Nanobody mutations at the surface of a YggU-like protein

The nanobody covers a patch of a YggU-like protein from leotiomyceta made up of a helix bearing glutamates and hydrophobic side chains, the charged loop leading into it, and a neighboring leucine-lysine-valine stretch. All structures and binding effects here are predicted rather than measured, and may be mistaken.

Target sequence: MSNPAIRLVTAKGRQAPISIQLLCRVKPGVSANRQGIAAVSEDAIELCVAARARDGEANRAVRAVIAEALKVPKSDVEVVKGFKSREKTVSINSISVDKDKTPEEEIELIRIILQESVTR

Starting nanobody: QVQLQESGGGLVQPGGSLRLSCAASGFPFHLLEMSWVRQAPGEGREWVSSISGNGRRTYYADSVKGRFTIARDNVKNTLYLLMDSLKSDDTAVYYCAKKDYGIGPNLPYDYWGQGTQVTVSS

Predicted structure:
Amino acid sequence: MSNPAIRLVTAKGRQAPISIQLLCRVKPGVSANRQGIAAVSEDAIELCVAARARDGEANRAVRAVIAEALKVPKSDVEVVKGFKSREKTVSINSISVDKDKTPEEEIELIRIILQESVTR
Amino acid sequence: QVQLQESGGGLVQPGGSLRLSCAASGFPFHLLEMSWVRQAPGEGREWVSSISGNGRRTYYADSVKGRFTIARDNVKNTLYLLMDSLKSDDTAVYYCAKKDYGIGPNLPYDYWGQGTQVTVSS
């Protein structure tokens, strides 16, 4: 069994804000015009970033790509696992969750947004 | 390709009723807030009403509360505005509008239809 590429994480026993987690597979060192989302699959969001695989630079590029695609502030996007790995877990900790969407609808919208960002 | 097509406008007497429709295609209609916006001659655009993607929440400008009802049919991908007790002040071109994609509450509108004219005169 594989973990889904997109999941919502809620605090147990609370009406706490939902965070969104993305399982990302990152290819660093591409030309600047190829930076972006390369593919969306059931188990990973594949990203290309222009930054080399150096501490901080690739992570900043990953945050920028995701923030732009989802239209959230970059400060709400954080790499929470895989800081030195091509396999990264990215968290969106925004409280911008639409009160009128179910978790399933939110995940469906996120998937559609990411898939539409695949243009390369 | 995103398309929004309004219809149902026309000439009506004060106190009359109209039902506007907006046929939508090219985007996940059921996931997005939709709105009606109107523009009277010589004025800027005025927000009229909004409805959440699943239809559970509706919002109205004070000028239309109690007279207008927004609705949607997510099977037919159609947005409606039921207008009752029409006044001359309601004369305007009515547009349906969709929010930009994203996971935030303050996204701008990125598409409108061509609009449908509503004229309220005796």

Numbering is sequential along each chain, not by an antibody scheme. Of the nanobody's binding loops, CDR1 lies on the helix, CDR2 meets the charged loop, and CDR3 spans the helix and target L70, K71 and V72. Mutations are always in the nanobody, and each mutant is built on and compared with the baseline, the best design so far.

Is the L31F+R57S mutant an improvement over the starting design for binding the target?

Result: No, it is a predicted step backward. In the baseline, CDR1's L31 rests against target E105, E108 and L109, while CDR2's R57 forms a salt bridge with target D100. The mutant cannot be placed reliably, so the bulkier ring, the lost charge or both could be responsible.

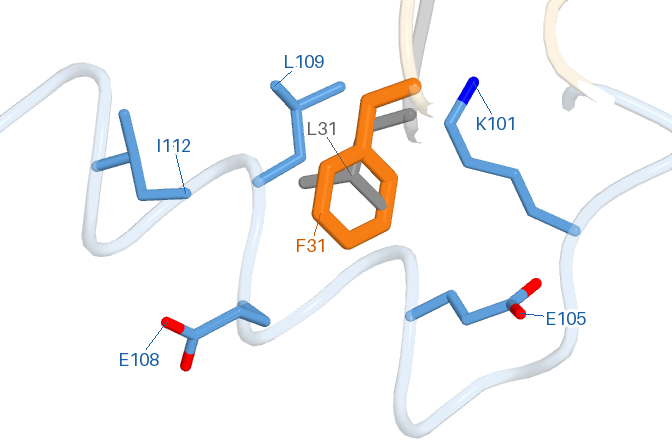
L31F near target E105, E108 and L109, with the old side chain gray, the new one orange and target residues blue. Each close-up shows one of several predicted models, with close polar atoms joined by dashes; some don't hold up in repeat predictions, and the text doesn't count them.

Is G53S+N54S an upgrade?

Result: Yes, a predicted upgrade, and it becomes the baseline. In CDR2, S53 hydrogen bonds to target D98, where glycine had no lasting contact. S54 bonds to and rests against target D100, whose backbone the asparagine had bonded. Nanobody L32 also gains contact with target L109. Small hydroxyl groups plausibly suit these aspartates, though neither mutation is tested alone.

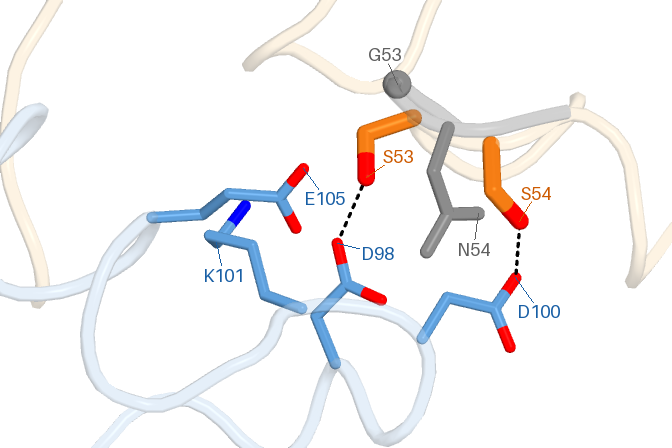
G53S+N54S beside target D98, D100, K101 and E105.

What happens to binding of the target when the nanobody carries Y101L?

Result: Binding is predicted to improve, and the mutation is kept. This CDR3 position retains its backbone hydrogen bond to target K71 but gives up the tyrosine's packing against target I113 and E116. The contacts do not explain the gain.

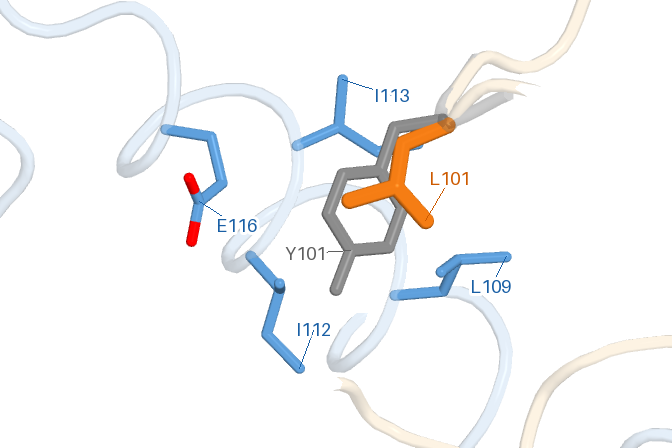
Y101L beside target L109, I112, I113 and E116.

Is the L31N+L101V mutant an improvement over the baseline?

Result: No, it is modelled as a large step backward, with no dependable binding geometry. Polar asparagine may be a poor substitute for CDR1's leucine on the helix, and beta-branched valine may disturb CDR3's backbone bond to target K71. Their effects cannot be separated.

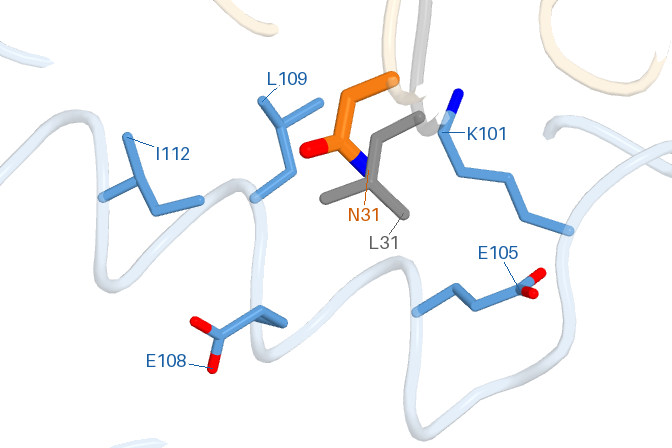
L31N near target K101, E105, E108 and L109.

Is L107K an upgrade?

Result: No, a predicted downgrade. CDR3's L107 lies against target K71. The new lysine hydrogen bonds to that residue's backbone instead, and nanobody L101 loses its own bond there. Leucine probably suits the hydrocarbon stem of the target lysine better than another positive side chain does.

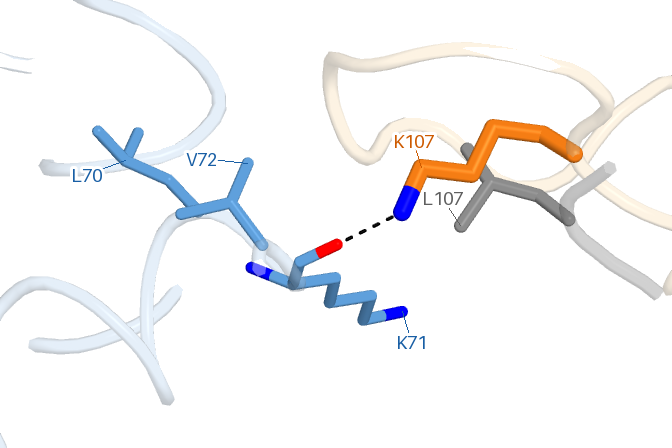
L107K beside target L70, K71 and V72.

What happens to binding when the nanobody carries L31F+L107K?

Result: Predicted binding deteriorates sharply. In CDR1, F31 keeps the leucine's contacts and adds packing against target K101 and I112, while CDR3's K107 has no stable partner. The drop exceeds that of L107K alone, suggesting that phenylalanine is a liability despite touching more of the target.

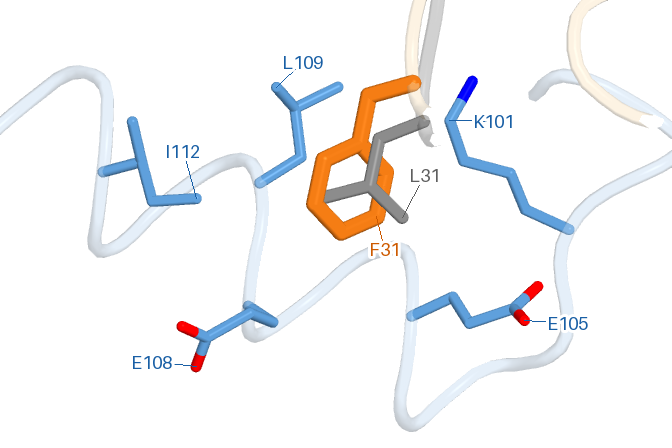
L31F among target K101, E105, E108, L109 and I112.

Does the L31H+G102D mutant improve on the baseline?

Result: No, it is a large predicted step backward, and its placement is uncertain. Histidine puts a polar ring where CDR1's leucine met the helix. Aspartate adds bulk and charge where CDR3's glycine only grazed target L70, K71 and I113. Either could spoil the fit.

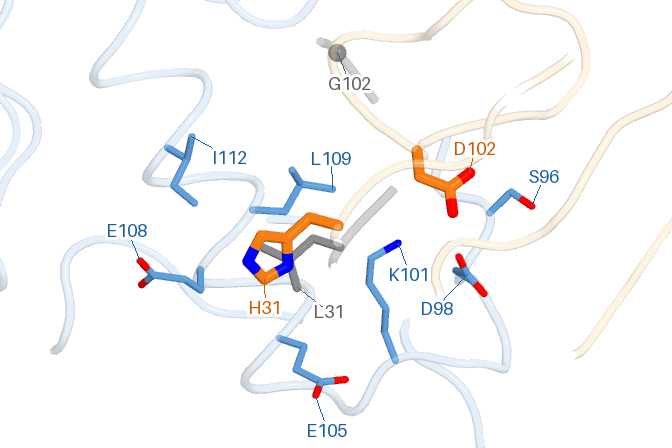
L31H+G102D with target S96, D98, K101, E105, E108 and L109.

Is H30R+S54R an upgrade?

Result: Yes, a computed upgrade, and both mutations join the baseline. CDR1's H30 only brushed target E108, whereas the longer, positive R30 forms salt bridges with target E105 and E108. In CDR2, R54 still lies against target D100 but now bonds to it through the backbone, as do nanobody G55 and R56, while nanobody R57 loses its salt bridge. Charge pairing on the helix and a rearranged grip on the loop may both contribute.

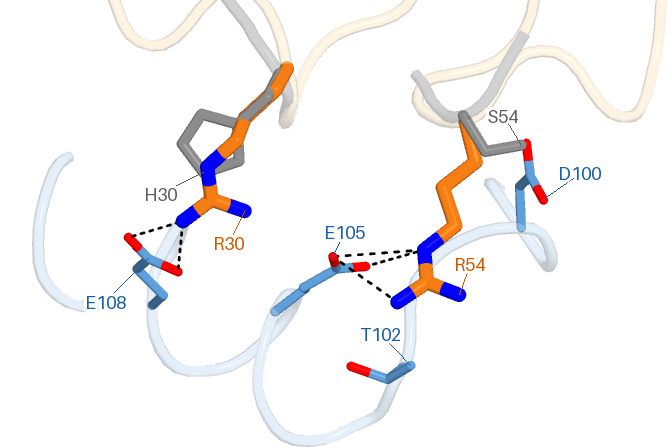
H30R+S54R with target D100, T102, E105 and E108.

What happens to binding when the nanobody carries G102E?

Result: Binding is expected to deteriorate greatly. Unlike the glycine, which skimmed the surface, the glutamate makes no persistent contact. Elsewhere in CDR3, I103 loses its backbone bond to target L70, and L107 leaves target K71. Glycine's small size or flexibility probably lets this loop settle.

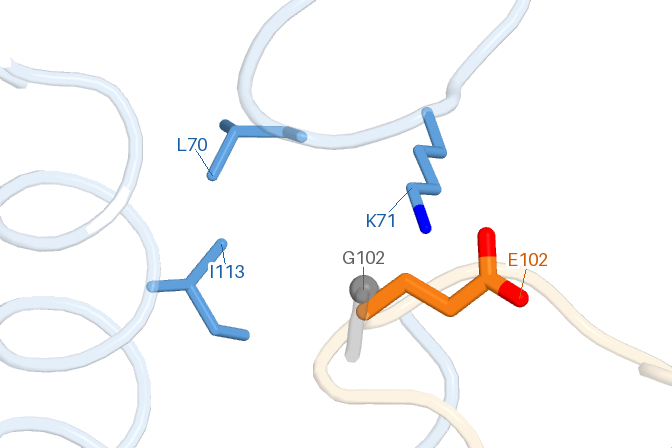
G102E near target L70, K71 and I113.

Is the R54S+I103H mutant an improvement over the baseline?

Result: No, it is predicted to be a major step backward. CDR3's I103 had nestled against target L70 and V72. Histidine lies instead along target S96, V97 and D98, and the nanobody shifts. In CDR2, S54 still bonds to target D100 and R57 regains its salt bridge, but G55 and R56 lose their backbone bonds. Serine served at 54 in earlier baselines, which casts suspicion on the histidine without isolating it.

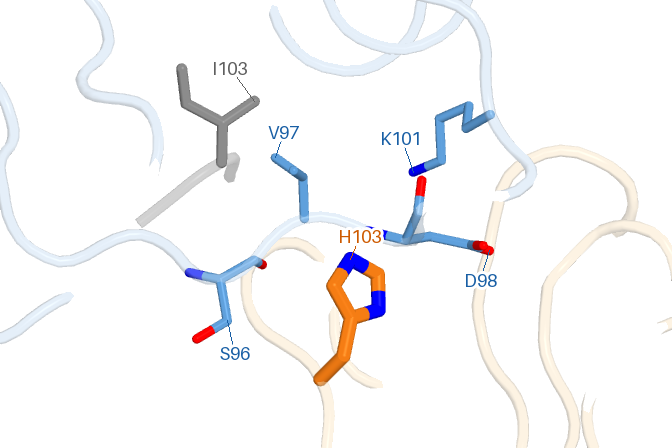
I103H near target S96, V97 and D98, with the old nanobody laid onto the new pose.

Is S53W+I103A an upgrade?

Result: No, a steep predicted downgrade, with no trustworthy model of the complex. Tryptophan replaces the small CDR2 serine that bonded to target D98, and alanine removes most of the CDR3 side chain that met target L70 and V72. Crowding and lost packing are both plausible causes.

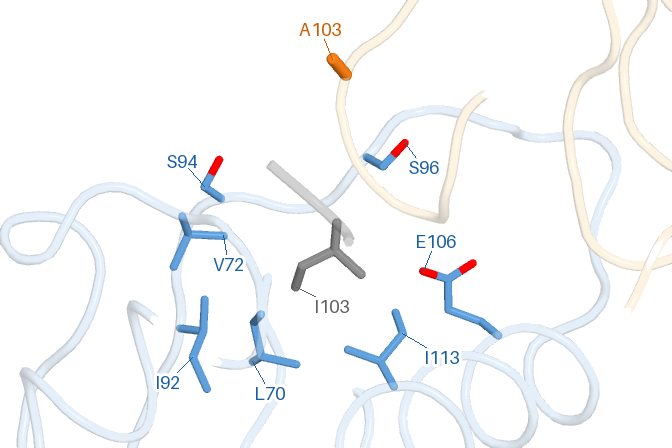
I103A near target L70, V72 and I92, with the mutant laid onto the baseline's pose.

What happens to binding when the nanobody carries L101Y+I103H?

Result: Modelled binding deteriorates severely. In CDR3, Y101 leans on target L109 and I113 but lacks the backbone bond to target K71. H103 loses the bond to target L70 and only skims target V72, S94 and I95, while L107 also loses its packing. Tyrosine has already fared worse than leucine, so both mutations may share the blame.

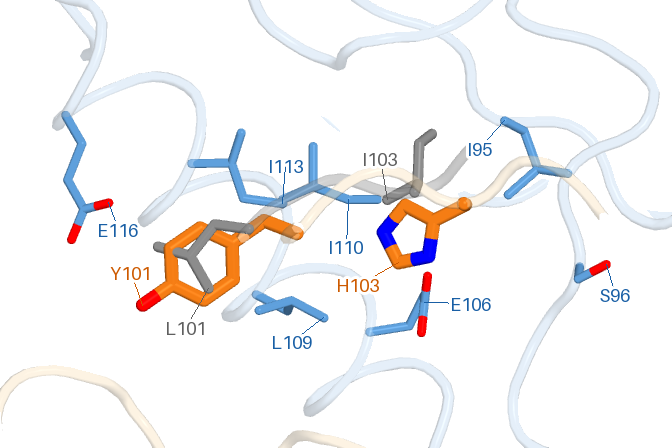
L101Y+I103H with target I95, S96, L109 and I113.

Is the R57G+D110E mutant an improvement over the baseline?

Result: No, it is predicted to be on par, so the baseline stays. CDR2's R57 had lain against the similarly charged target K99, while glycine merely brushes target D100. Lost packing and relieved repulsion may cancel. CDR3 position 110 has no regular target contact with either side chain.

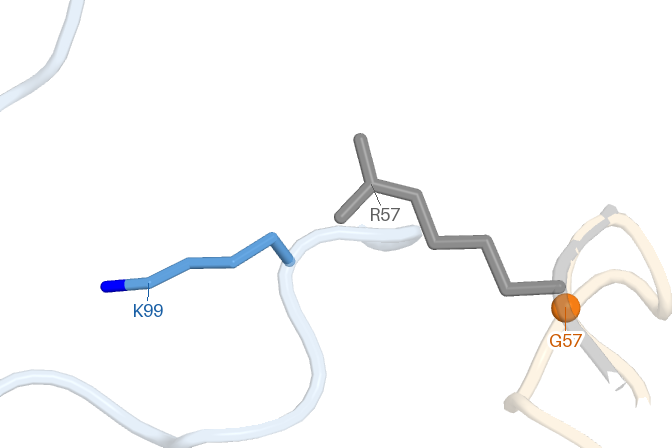
R57G beside target K99.

Is R57E+D100Y an upgrade?

Result: No, a large computed downgrade. The nanobody's own D100, in CDR3, had formed a salt bridge with target K71, and tyrosine finds no steady partner. In CDR2, E57 leaves target K99 and grazes target D100, and S53 loses its backbone bond to target D98. The missing salt bridge is a likely cause, but an acid near the target's aspartates may also hurt.

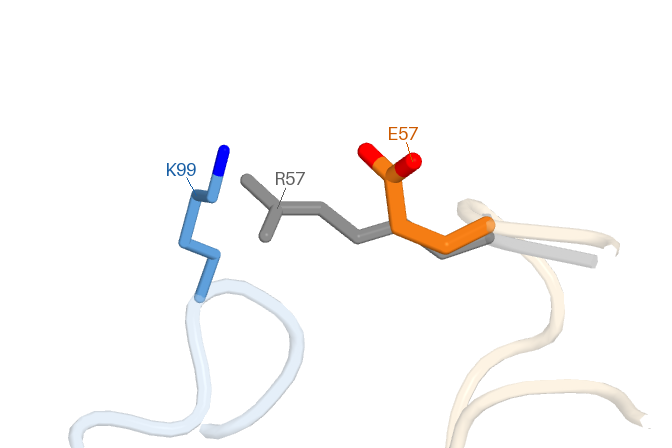
R57E beside target K99.

What happens to binding when the nanobody carries S53R+L101N?

Result: Binding is predicted to deteriorate. CDR2's R53 trades the serine's bonds to target D98 for a backbone bond to target D100 and salt bridges with target E105 and E106, close to the positive target K101. Nanobody R30 loses its bridge to target E105, and nanobody L31 its bond to target K101. In CDR3, N101 bonds to target E116 instead of K71. The new contacts seem not to repay those displaced.

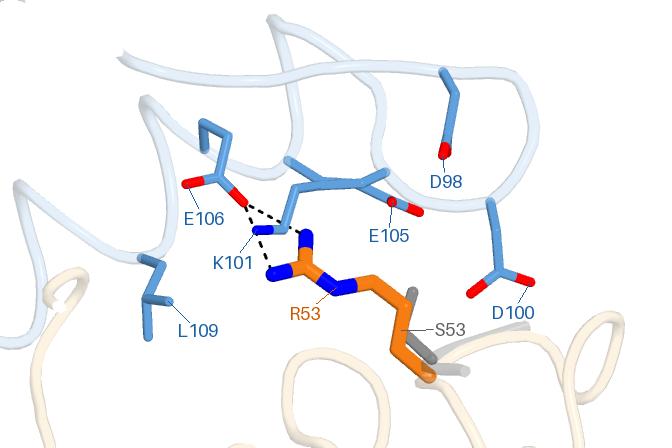
S53R among target D98, D100, K101, E105 and E106.

Is R56K+L101M an upgrade?

Result: No, more of a predicted sidegrade, and it is not kept. CDR2's K56 retains the backbone bond to target D100, but the salt bridge passes to nanobody R57, and nanobody R54 and G55 lose their bonds. CDR3's M101 keeps its bond to target K71 and adds contact with target I113. Gains and losses appear to balance.

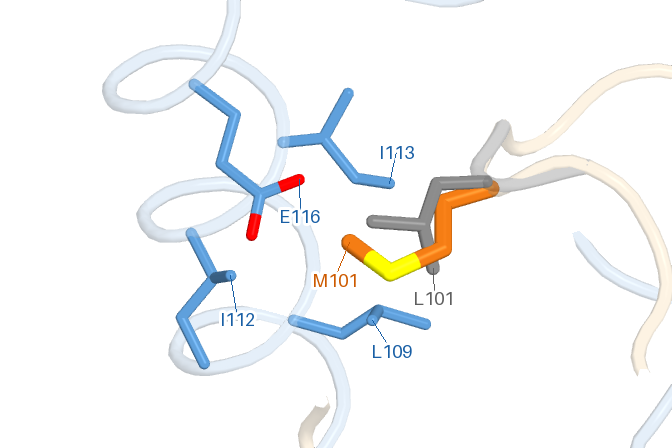
L101M beside target L109, I112, I113 and E116.

The best design overall carries H30R+G53S+N54R+Y101L relative to the start. It is predicted to bind far better, with moderate confidence in the modelled interface.

Final nanobody: QVQLQESGGGLVQPGGSLRLSCAASGFPFRLLEMSWVRQAPGEGREWVSSISSRGRRTYYADSVKGRFTIARDNVKNTLYLLMDSLKSDDTAVYYCAKKDLGIGPNLPYDYWGQGTQVTVSS

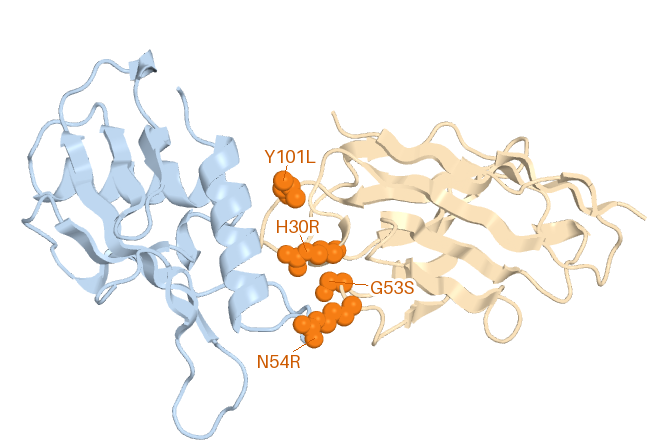
The final complex, with the target pale blue, the nanobody pale orange and side chains that differ from the start as orange spheres.

On the target's helix, the predictions favor arginine at nanobody position 30 to pair with target E105 and E108, and leucine at 31 to pack beside it. On the charged loop, they favor a small hydrogen bonding side chain at nanobody 53 facing target D98, and a CDR2 backbone, with arginine at 54, that holds target D100. In CDR3, they favor aspartate at 100 and leucine at 107 against target K71, leucine or perhaps methionine at 101, glycine at 102, and isoleucine at 103 against target L70 and V72.

The predictions argue against tyrosine at nanobody 101, an acid at 102 and lysine at 107. Aromatic or polar replacements at 31, bulk at 53, tyrosine at 100, and histidine or alanine at 103 also look unfavorable, although that evidence comes only from paired mutations. Extra contacts are no guarantee of better predicted binding, especially when they displace backbone hydrogen bonds.